# Editing a minibinder against a CsgH-like protein

The binder covers a surface made almost entirely of β-strands on a CsgH-like domain-containing protein from Thioclava. That surface is rich in serine, threonine and glycine, with valine, tyrosine and a few charged side chains among them. Every structure and binding effect described here is inferred by computation, and none has been observed.

Target sequence: MPRKLQLLDYLRGGALLVIAGGTPVGMALAMTAQNVKGAAPLQCEIAERTVDPQLELTARVQSARAMRGRYSFTVISSGAGGTSSTTQGGAFTTRANAAQTLSKVYVSAGPHAVVSARLEVEGEGGLTCHATK

Starting binder, 72 residues: MSRERLRRRRVTVSKRSPEPGVPLTLADLAELRARALAAGVPEDMPVATIPDDPENGPAEITQEFDFLEPEQ

The two are predicted to dock like this:
């Protein structure tokens, strides 16, 4: 509503007030196309959870089809005493539409520590994805 | 002149499973820690650690530490 209202509300018909305000043509088409793309073939994420006194970072992958691949997950912690970096990797196999945990790491998240992470995934057919925190 | 000066140290330890697809073990992780400590990495350095019993653990790990120490 508010969002659509701004975007092409010269739609007056932009919305199924089509007769009266019409949907901006581009918006409607884009929304229709986006529904088909909702089934991305390869997705990855980094989940963060506090497990006091540590920070838990979880690398996850999900694919539309079962496939094999490889991953690289890097976590960097910087503080007053210096910087540490841990990079993990290996092969993985997924089942269709099921999320899979690739790695978990635990970091001491002191009030002054800066923690960052990067996940890179390569699947079959040249598919890739990445995530950062 | 000054003995309070600091020097930067960079230590890298790594291990890879001898066979593709075979995860590293807890013994491998203990070895990596021991090598880092033997190389002078402070015990209180904040580092990421992996779970004790990952079902699909990594097959390769590299850890890099960048820290300051007193010049001696």
């Amino acid at each position: 509503m508010p969002r659509k209202l701004q975007l092409l509300d010269y739609l007056r018909g932009g919305a199924l007030l089509v007769i009266a305000g019409g949907t901006p043509v581009g918006m409607a088409l884009a929304m229709t196309a986006q529904n088909v793309k909702g089934a991305a073939p390869l997705q990855c994420e980094i989940a963060e959870r506090t497990v006091d006194p540590q920070l838990e970072l979880t690398a996850r992958v999900q694919s539309a089809r079962a496939m094999r691949g490889r991953y690289s997950f890097t976590v960097i912690s910087s503080g007053a005493g210096g910087t540490s970096s841990t990079t993990q990797g290996g092969a993985f196999t997924t089942r269709a539409n099921a999320a899979q945990t690739l790695s978990k790491v635990y970091v001491s998240a002191g009030p002054h520590a800066v923690v960052s992470a990067r996940l890179e995934v390569e699947g079959e057919g040249g598919l890739t994805c990445h995530a950062t925190k | 002149m000054s003995r309070e000066r600091l020097r930067r140290r960079r230590v890298t330890v790594s291990k890879r499973s001898p066979e593709p697809g075979v995860p590293l073990t807890l013994a491998d992780l203990a070895e990596l820690r021991a090598r880092a400590l033997a190389a002078g990495v402070p015990e209180d350095m904040p580092v990421a650690t992996i779970p004790d019993d990952p079902e699909n653990g990594p097959a390769e790990i590299t850890q890099e530490f960048d820290f300051l120490e007193p010049e001696q």

At the start, the binder's second strand, including Ala59 to Asp66, pairs with the target's strand from Thr83 to Gly89 through backbone hydrogen bonds. The binder loop leading into it, from Met45 onward, reaches across to the target's Lys104, Val105 and Tyr106. Each round edits the binder and compares the result with the reference, the best design so far.

## Round 1

Is predicted binding lower or higher with threonine in place of both Asn56 and Phe65? Much lower.

In the loop, Thr56 settles against the target's Leu102, which asparagine only brushed. On the strand, however, Thr65 cannot match the phenyl ring's packing on the target's Ser84, and the salt bridge from binder Glu60 to target Arg70 disappears. Losing the ring may be the larger cost, though the edits are not tested separately.

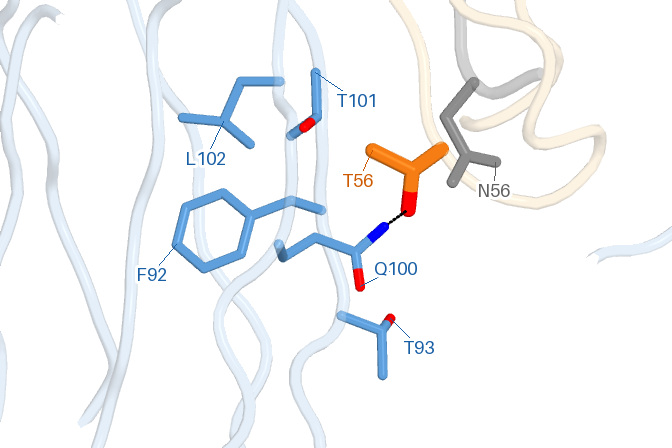
Threonine in place of Asn56 near the target's Gln100, Thr101 and Leu102, with the old side chain gray, the new one orange and target residues blue. In every panel, a dashed line is a polar contact in that particular model; some don't hold up in repeat predictions, and the text doesn't count them.

## Round 2

Could leucine in place of Pro51 and histidine in place of Phe67 cost the binder some grip? Yes, the modelled grip loosens.

Leu51 keeps proline's contact with the target's Tyr106 and trades packing on its Lys104 for a backbone hydrogen bond. Position 67, on the strand, hardly reaches the target either way. Proline restricts the backbone, so the loop may be missing that stiffness.

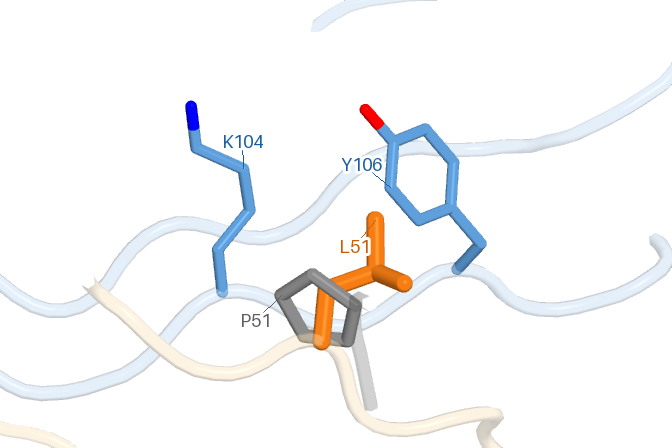
Leucine in place of Pro51, beside the target's Lys104 and Tyr106.

## Round 3

Are aspartate in place of Glu64 and glutamate in place of Asp66 harmful or helpful? Neither, by the prediction, and the reference stays.

These strand positions still hydrogen-bond to the target's Ser85 and Thr83, respectively. The bonds run from backbone to backbone, so changing side-chain length while keeping the charge plausibly matters little.

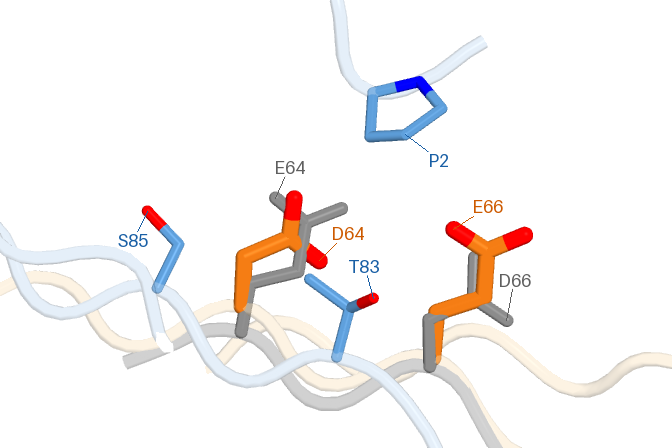
Aspartate in place of Glu64 and glutamate in place of Asp66, with the target's Pro2, Thr83 and Ser85.

## Round 4

What is the expected outcome of alanine in place of Thr62 and glutamate in place of Asp66? Probably unchanged binding, so neither edit is kept.

Ala62 preserves the backbone bond to the target's Thr87, as Glu66 does to its Thr83. Threonine generally suits strands better than alanine, but this pairing seems to manage without it.

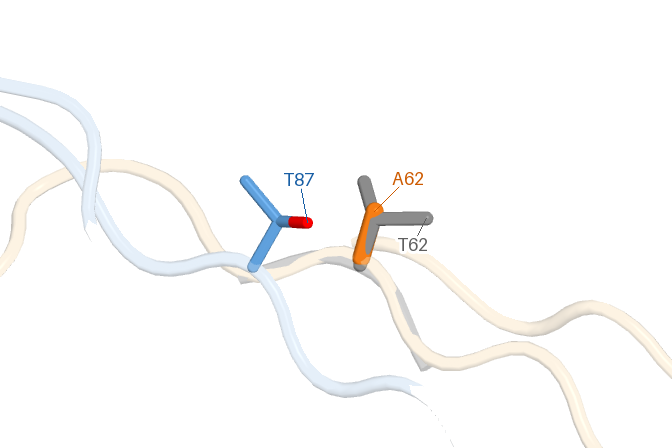
Alanine in place of Thr62, beside the target's Thr87.

## Round 5

Is computed binding lower or higher with lysine in place of Pro46 and phenylalanine in place of Ala59? Lower.

Lys46 retains the loop's backbone bond to the target's Ser84. Phe59 retains the strand's bond to the target's Gly89 and adds packing from Gly89 to Ala91 and on Arg70. The contacts do not explain the decline, and they show that touching more of the target is no guarantee of improvement.

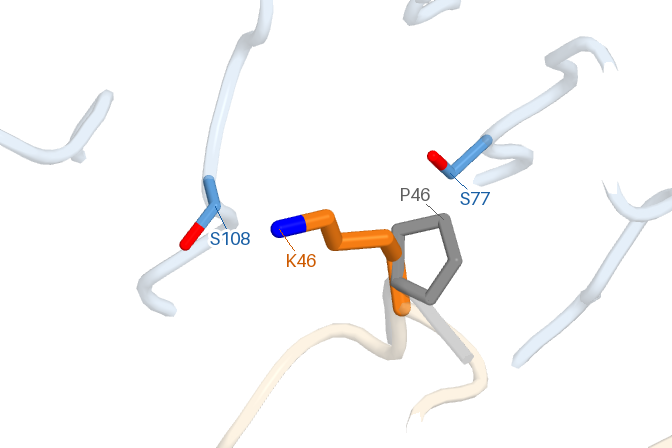
Lysine in place of Pro46, with the target's Ser77 and Ser108.

## Round 6

Could isoleucine in place of Thr49 and asparagine in place of Pro58 weaken the binder's hold? Yes, the predicted hold loosens drastically.

In the reference loop, Thr49 makes a backbone bond with the target's Tyr106 and Pro58 rests on its Gln88. The variant cannot be placed reliably on the target, so we have no new contacts to read and cannot divide the blame.

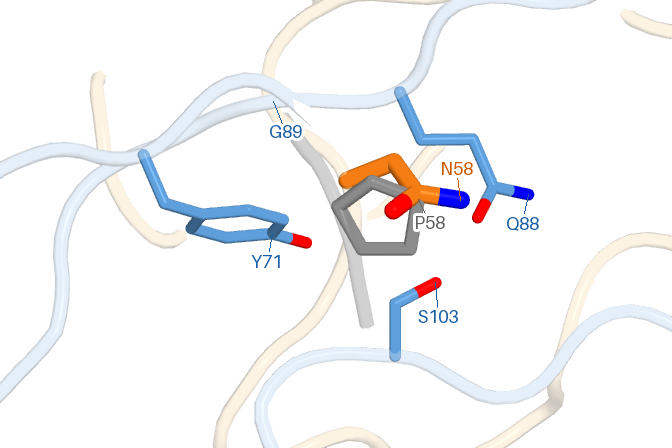
Asparagine in place of Pro58, with the target's Tyr71, Gln88, Gly89 and Ser103.

## Round 7

Are threonine in place of Val47 and phenylalanine in place of Pro58 harmful or helpful? Helpful, the model suggests, and both enter the new reference.

Val47 only grazed the target. Threonine has nearly the same shape but carries a hydroxyl, and it hydrogen-bonds to the target's Ser84. Phe58 lies on the target's Gln88 as proline did, offering a broader face, and binder Ile61 now packs on target Thr86. Either edit, or both, could account for the gain.

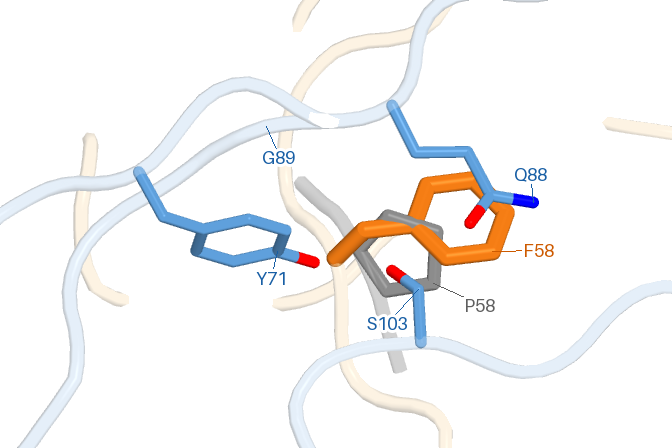
Phenylalanine in place of Pro58, with the target's Tyr71, Gln88, Gly89 and Ser103.

## Round 8

What should we expect from histidine in place of Phe58 and asparagine in place of Ala59? Probably greatly diminished binding.

The smaller, more polar His58 merely skims the target's Gln88, while Asn59 keeps the backbone bond to its Gly89. Binder Ile61 leaves target Thr86, and new contacts from binder Ile50 and Asn56 evidently do not compensate. The phenyl ring's packing may be what is missed.

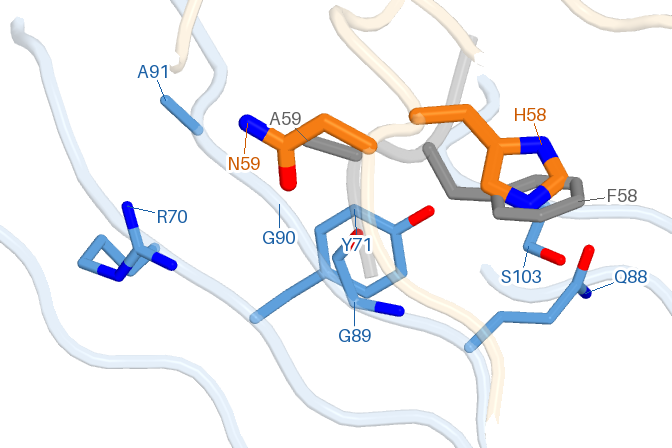
Histidine in place of Phe58 and asparagine in place of Ala59, near the target's Arg70, Tyr71 and Gln88 to Ala91.

## Round 9

Is predicted binding lower or higher with arginine in place of Pro51 and lysine in place of Glu64? Lower.

Arg51 still packs on the target's Tyr106 but gives up its Lys104, a like-charged neighbour. Lys64 keeps the backbone bond to the target's Ser85. The lost packing, the added positive charge or both could be responsible.

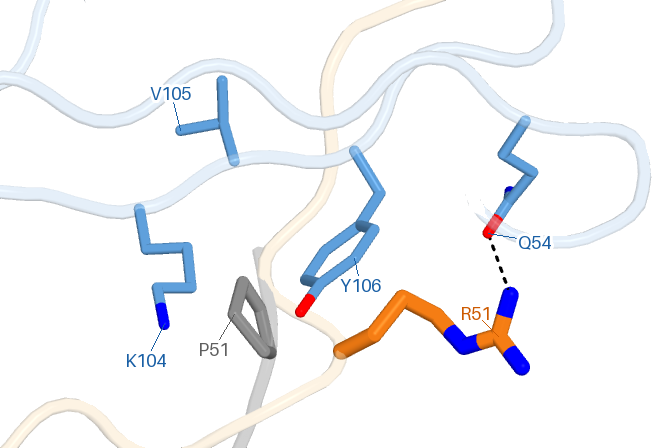
Arginine in place of Pro51, with the target's Gln54, Lys104, Val105 and Tyr106.

## Round 10

Could arginine in place of Pro51 and proline in place of Glu60 cost the binder some grip? Yes, the computed grip loosens severely.

Glu60 supplied a salt bridge to the target's Arg70 and a backbone bond to its Gly89. Proline, with neither a charge nor a backbone NH, makes neither. Binder Ala59 also loses its bond to target Gly89, and Arg51 now scarcely meets the target. Since round 9 shares Arg51 and suffers less, disrupted strand pairing probably adds to the damage.

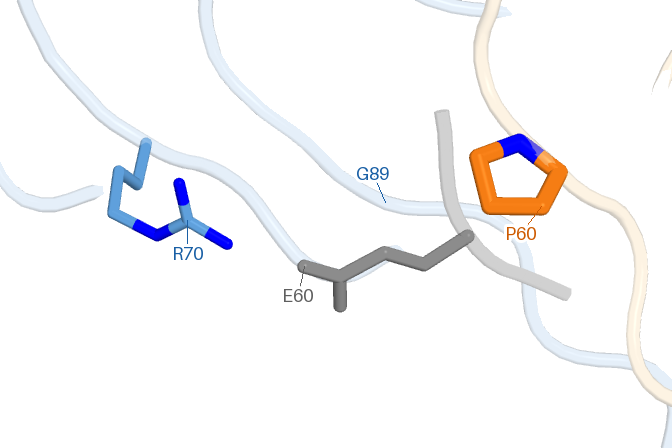
Proline in place of Glu60, beside the target's Arg70 and Gly89.

## Round 11

Are glutamine in place of Ile50 and isoleucine in place of Pro51 harmful or helpful? Harmful, according to the prediction.

Ile50 touches the target only lightly in this reference, whereas Gln50 packs on the target's Tyr106. Ile51, though, holds no lasting contact where proline lay against the target's Lys104 and Tyr106. Reaching the tyrosine from next door seems an insufficient substitute.

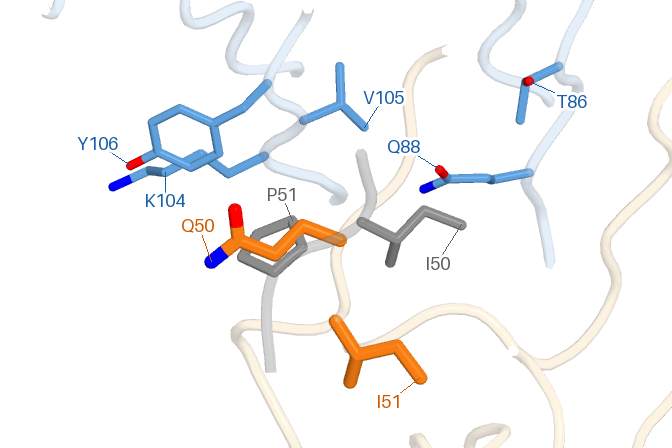
Glutamine in place of Ile50 and isoleucine in place of Pro51, with the target's Thr86, Gln88 and Lys104 to Tyr106.

## Round 12

What is the expected outcome of lysine in place of Met45 and tyrosine in place of Ala59? Probably far weaker binding.

Met45 covered the target's Gly82 and Thr83, and Ala59 paired with its Gly89, at opposite ends of the target strand. No dependable binding arrangement emerges for the variant. A charged lysine may suit methionine's spot poorly, or tyrosine may be awkward at 59, but we cannot tell which.

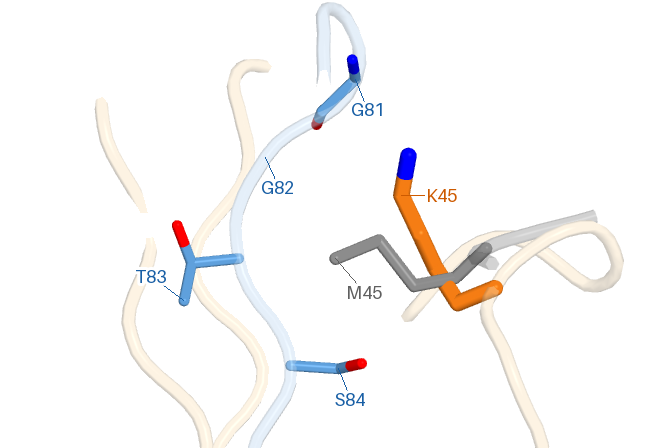
Lysine in place of Met45 near the target's Gly81 to Ser84, with the variant laid onto the earlier design's pose.

## Round 13

Is modelled binding lower or higher with arginine in place of Ile50 and alanine in place of Phe65? Far lower.

Again the binder's position is too uncertain to yield contacts. Alanine removes the ring that lay on the target's Ser84, echoing round 1, while arginine puts a long, charged side chain where isoleucine sat close to the target's sheet. Either could be costly.

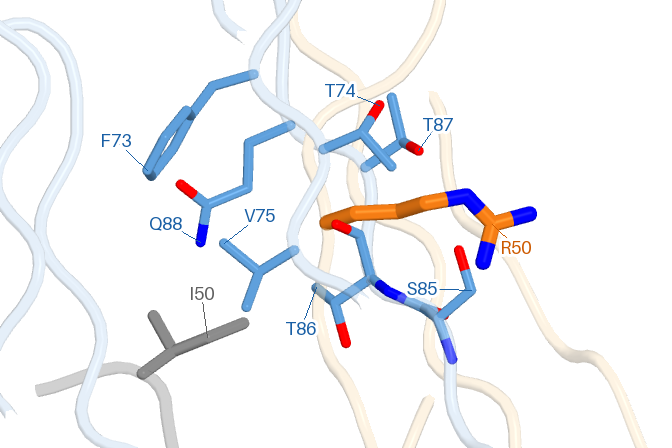
Arginine in place of Ile50 near the target's Phe73 to Val75 and Ser85 to Gln88, with the variant laid onto the earlier design's pose.

## Round 14

Could threonine in place of Pro20 and phenylalanine in place of Ala48 weaken the binder's hold? No, the predicted hold stays about as before, and so does the reference.

Position 20 remains off the interface. Ala48 touched the target's Val105, and Phe48 spreads further, over its Val75, Ser77, Ser84 to Thr86 and Val107. Meanwhile binder Met45 leaves target Thr83, and binder Ile61 moves from target Thr86 to Gln88. There seems to be room for a ring, with gains and losses perhaps cancelling.

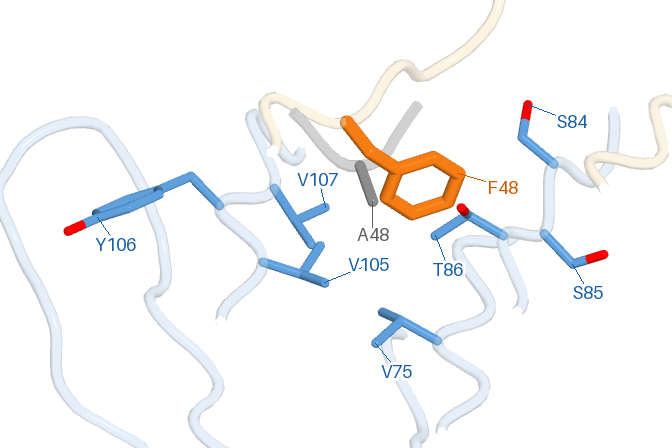
Phenylalanine in place of Ala48, with the target's Val75, Ser84 to Thr86 and Val105 to Val107.

## Round 15

Are tyrosine in place of Thr47 and glutamate in place of Phe58 harmful or helpful? Very harmful, the computation suggests.

Bulky Tyr47 loses threonine's hydrogen bond to the target's Ser84. Glu58 still lies on the target's Gln88, but the binder shifts, and its Met45, Ala48 and Ile61 each lose packing. Both side chains gained in round 7 are gone, so their separate worth remains unknown.

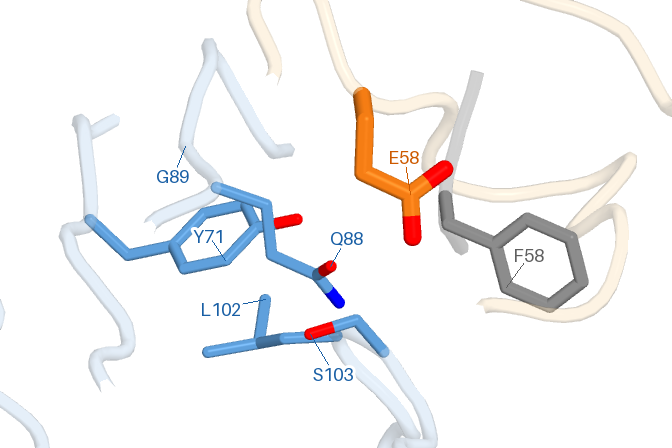
Glutamate in place of Phe58, with the target's Tyr71, Gln88, Gly89, Leu102 and Ser103.

## Round 16

What should we expect from glutamate in place of Thr49 and glutamine in place of Ala59? Probably improved binding, and this pair joins the reference.

Both positions keep their backbone bonds. Glu49 adds packing on the target's Tyr106 and a hydrogen bond to its Gln54. Gln59 lies over the target's Gly90 and hydrogen-bonds to the backbone of its Ala91. Long, flexible side chains with polar tips may reach partners that shorter ones miss, though neither edit can claim the credit alone.

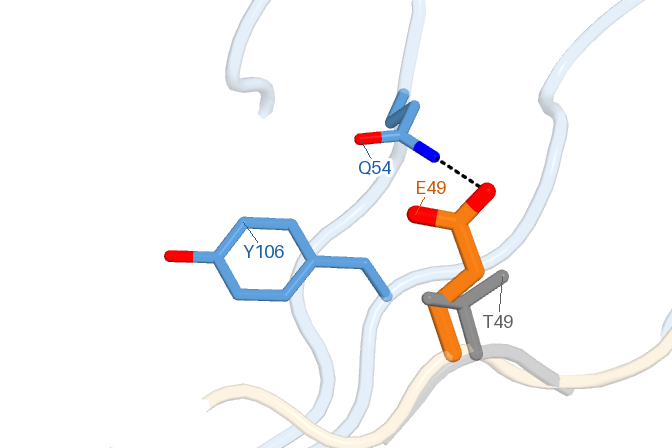
Glutamate in place of Thr49 beside the target's Gln54 and Tyr106, with the old binder laid onto the new pose.

## Round 17

Is predicted binding lower or higher with isoleucine in place of Pro51 and serine in place of Gln63? Much lower.

Ile51 packs on the target's Tyr106 but no longer on its Lys104. On the strand, Ser63 keeps a hydrogen bond to the target's Thr86 without glutamine's packing. The binder shifts, breaking the bond from its Glu49 to target Gln54 and the salt bridge from its Asp53 to target Lys104. Proline may have been holding the loop in position for these.

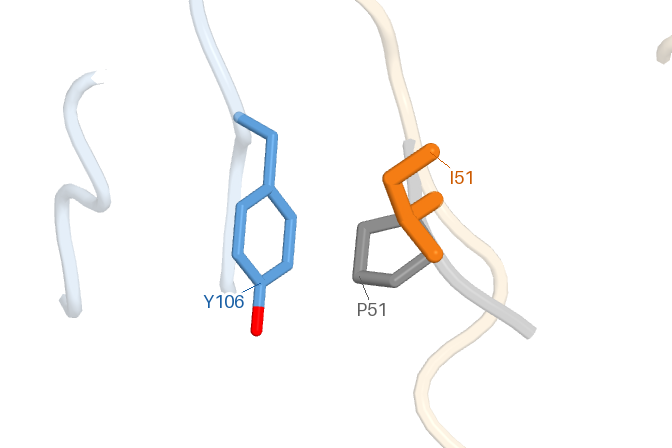
Isoleucine in place of Pro51 beside the target's Tyr106, with the old binder laid onto the new pose.

## What this target wants from a binder

The best design comes from round 16 and carries Thr47, Glu49, Phe58 and Gln59. Its modelled interface is confident, and it is predicted to bind far better than the start.

Final binder: MSRERLRRRRVTVSKRSPEPGVPLTLADLAELRARALAAGVPEDMPTAEIPDDPENGFQEITQEFDFLEPEQ

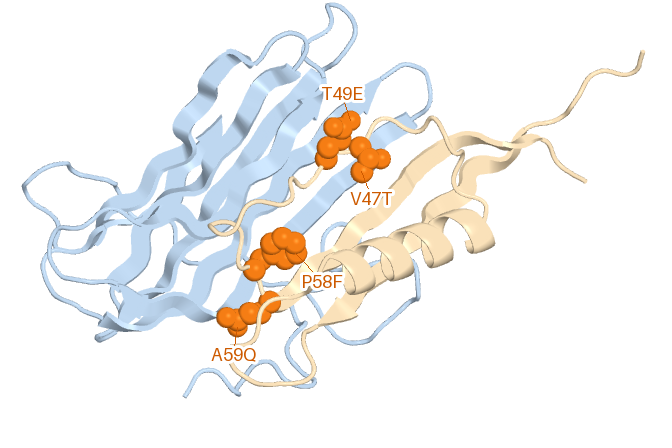
The whole final complex, with the target pale blue, the binder pale orange and the side chains that differ from the start as orange spheres.

The predictions favor an unbroken binder strand paired with the target's Thr83 to Gly89. Binder positions 62, 64 and 66 contribute through their backbone and tolerate the modest edits tried. Side chains appear to matter more at binder Glu60, facing target Arg70, at Gln63 on target Thr86, and at Phe65 on target Ser84. Binder Gln59 suits the exposed backbone around the target's Gly90 and Ala91.

In the binder's loop, they favor methionine at 45, a small hydroxyl-bearing residue at 47, glutamate at 49, proline at 51 and phenylalanine at 58. Binder Asp53 and Glu55 supply negative charge to the target's Lys104, though neither was varied. Extra bulk at binder position 48 brings no clear gain.

They argue against proline at binder position 60, aromatic rings at 59, small residues at 65, polar ones at 58 and any replacement tried for Pro51. Because every edit came with a partner, these preferences are inferences from pairs.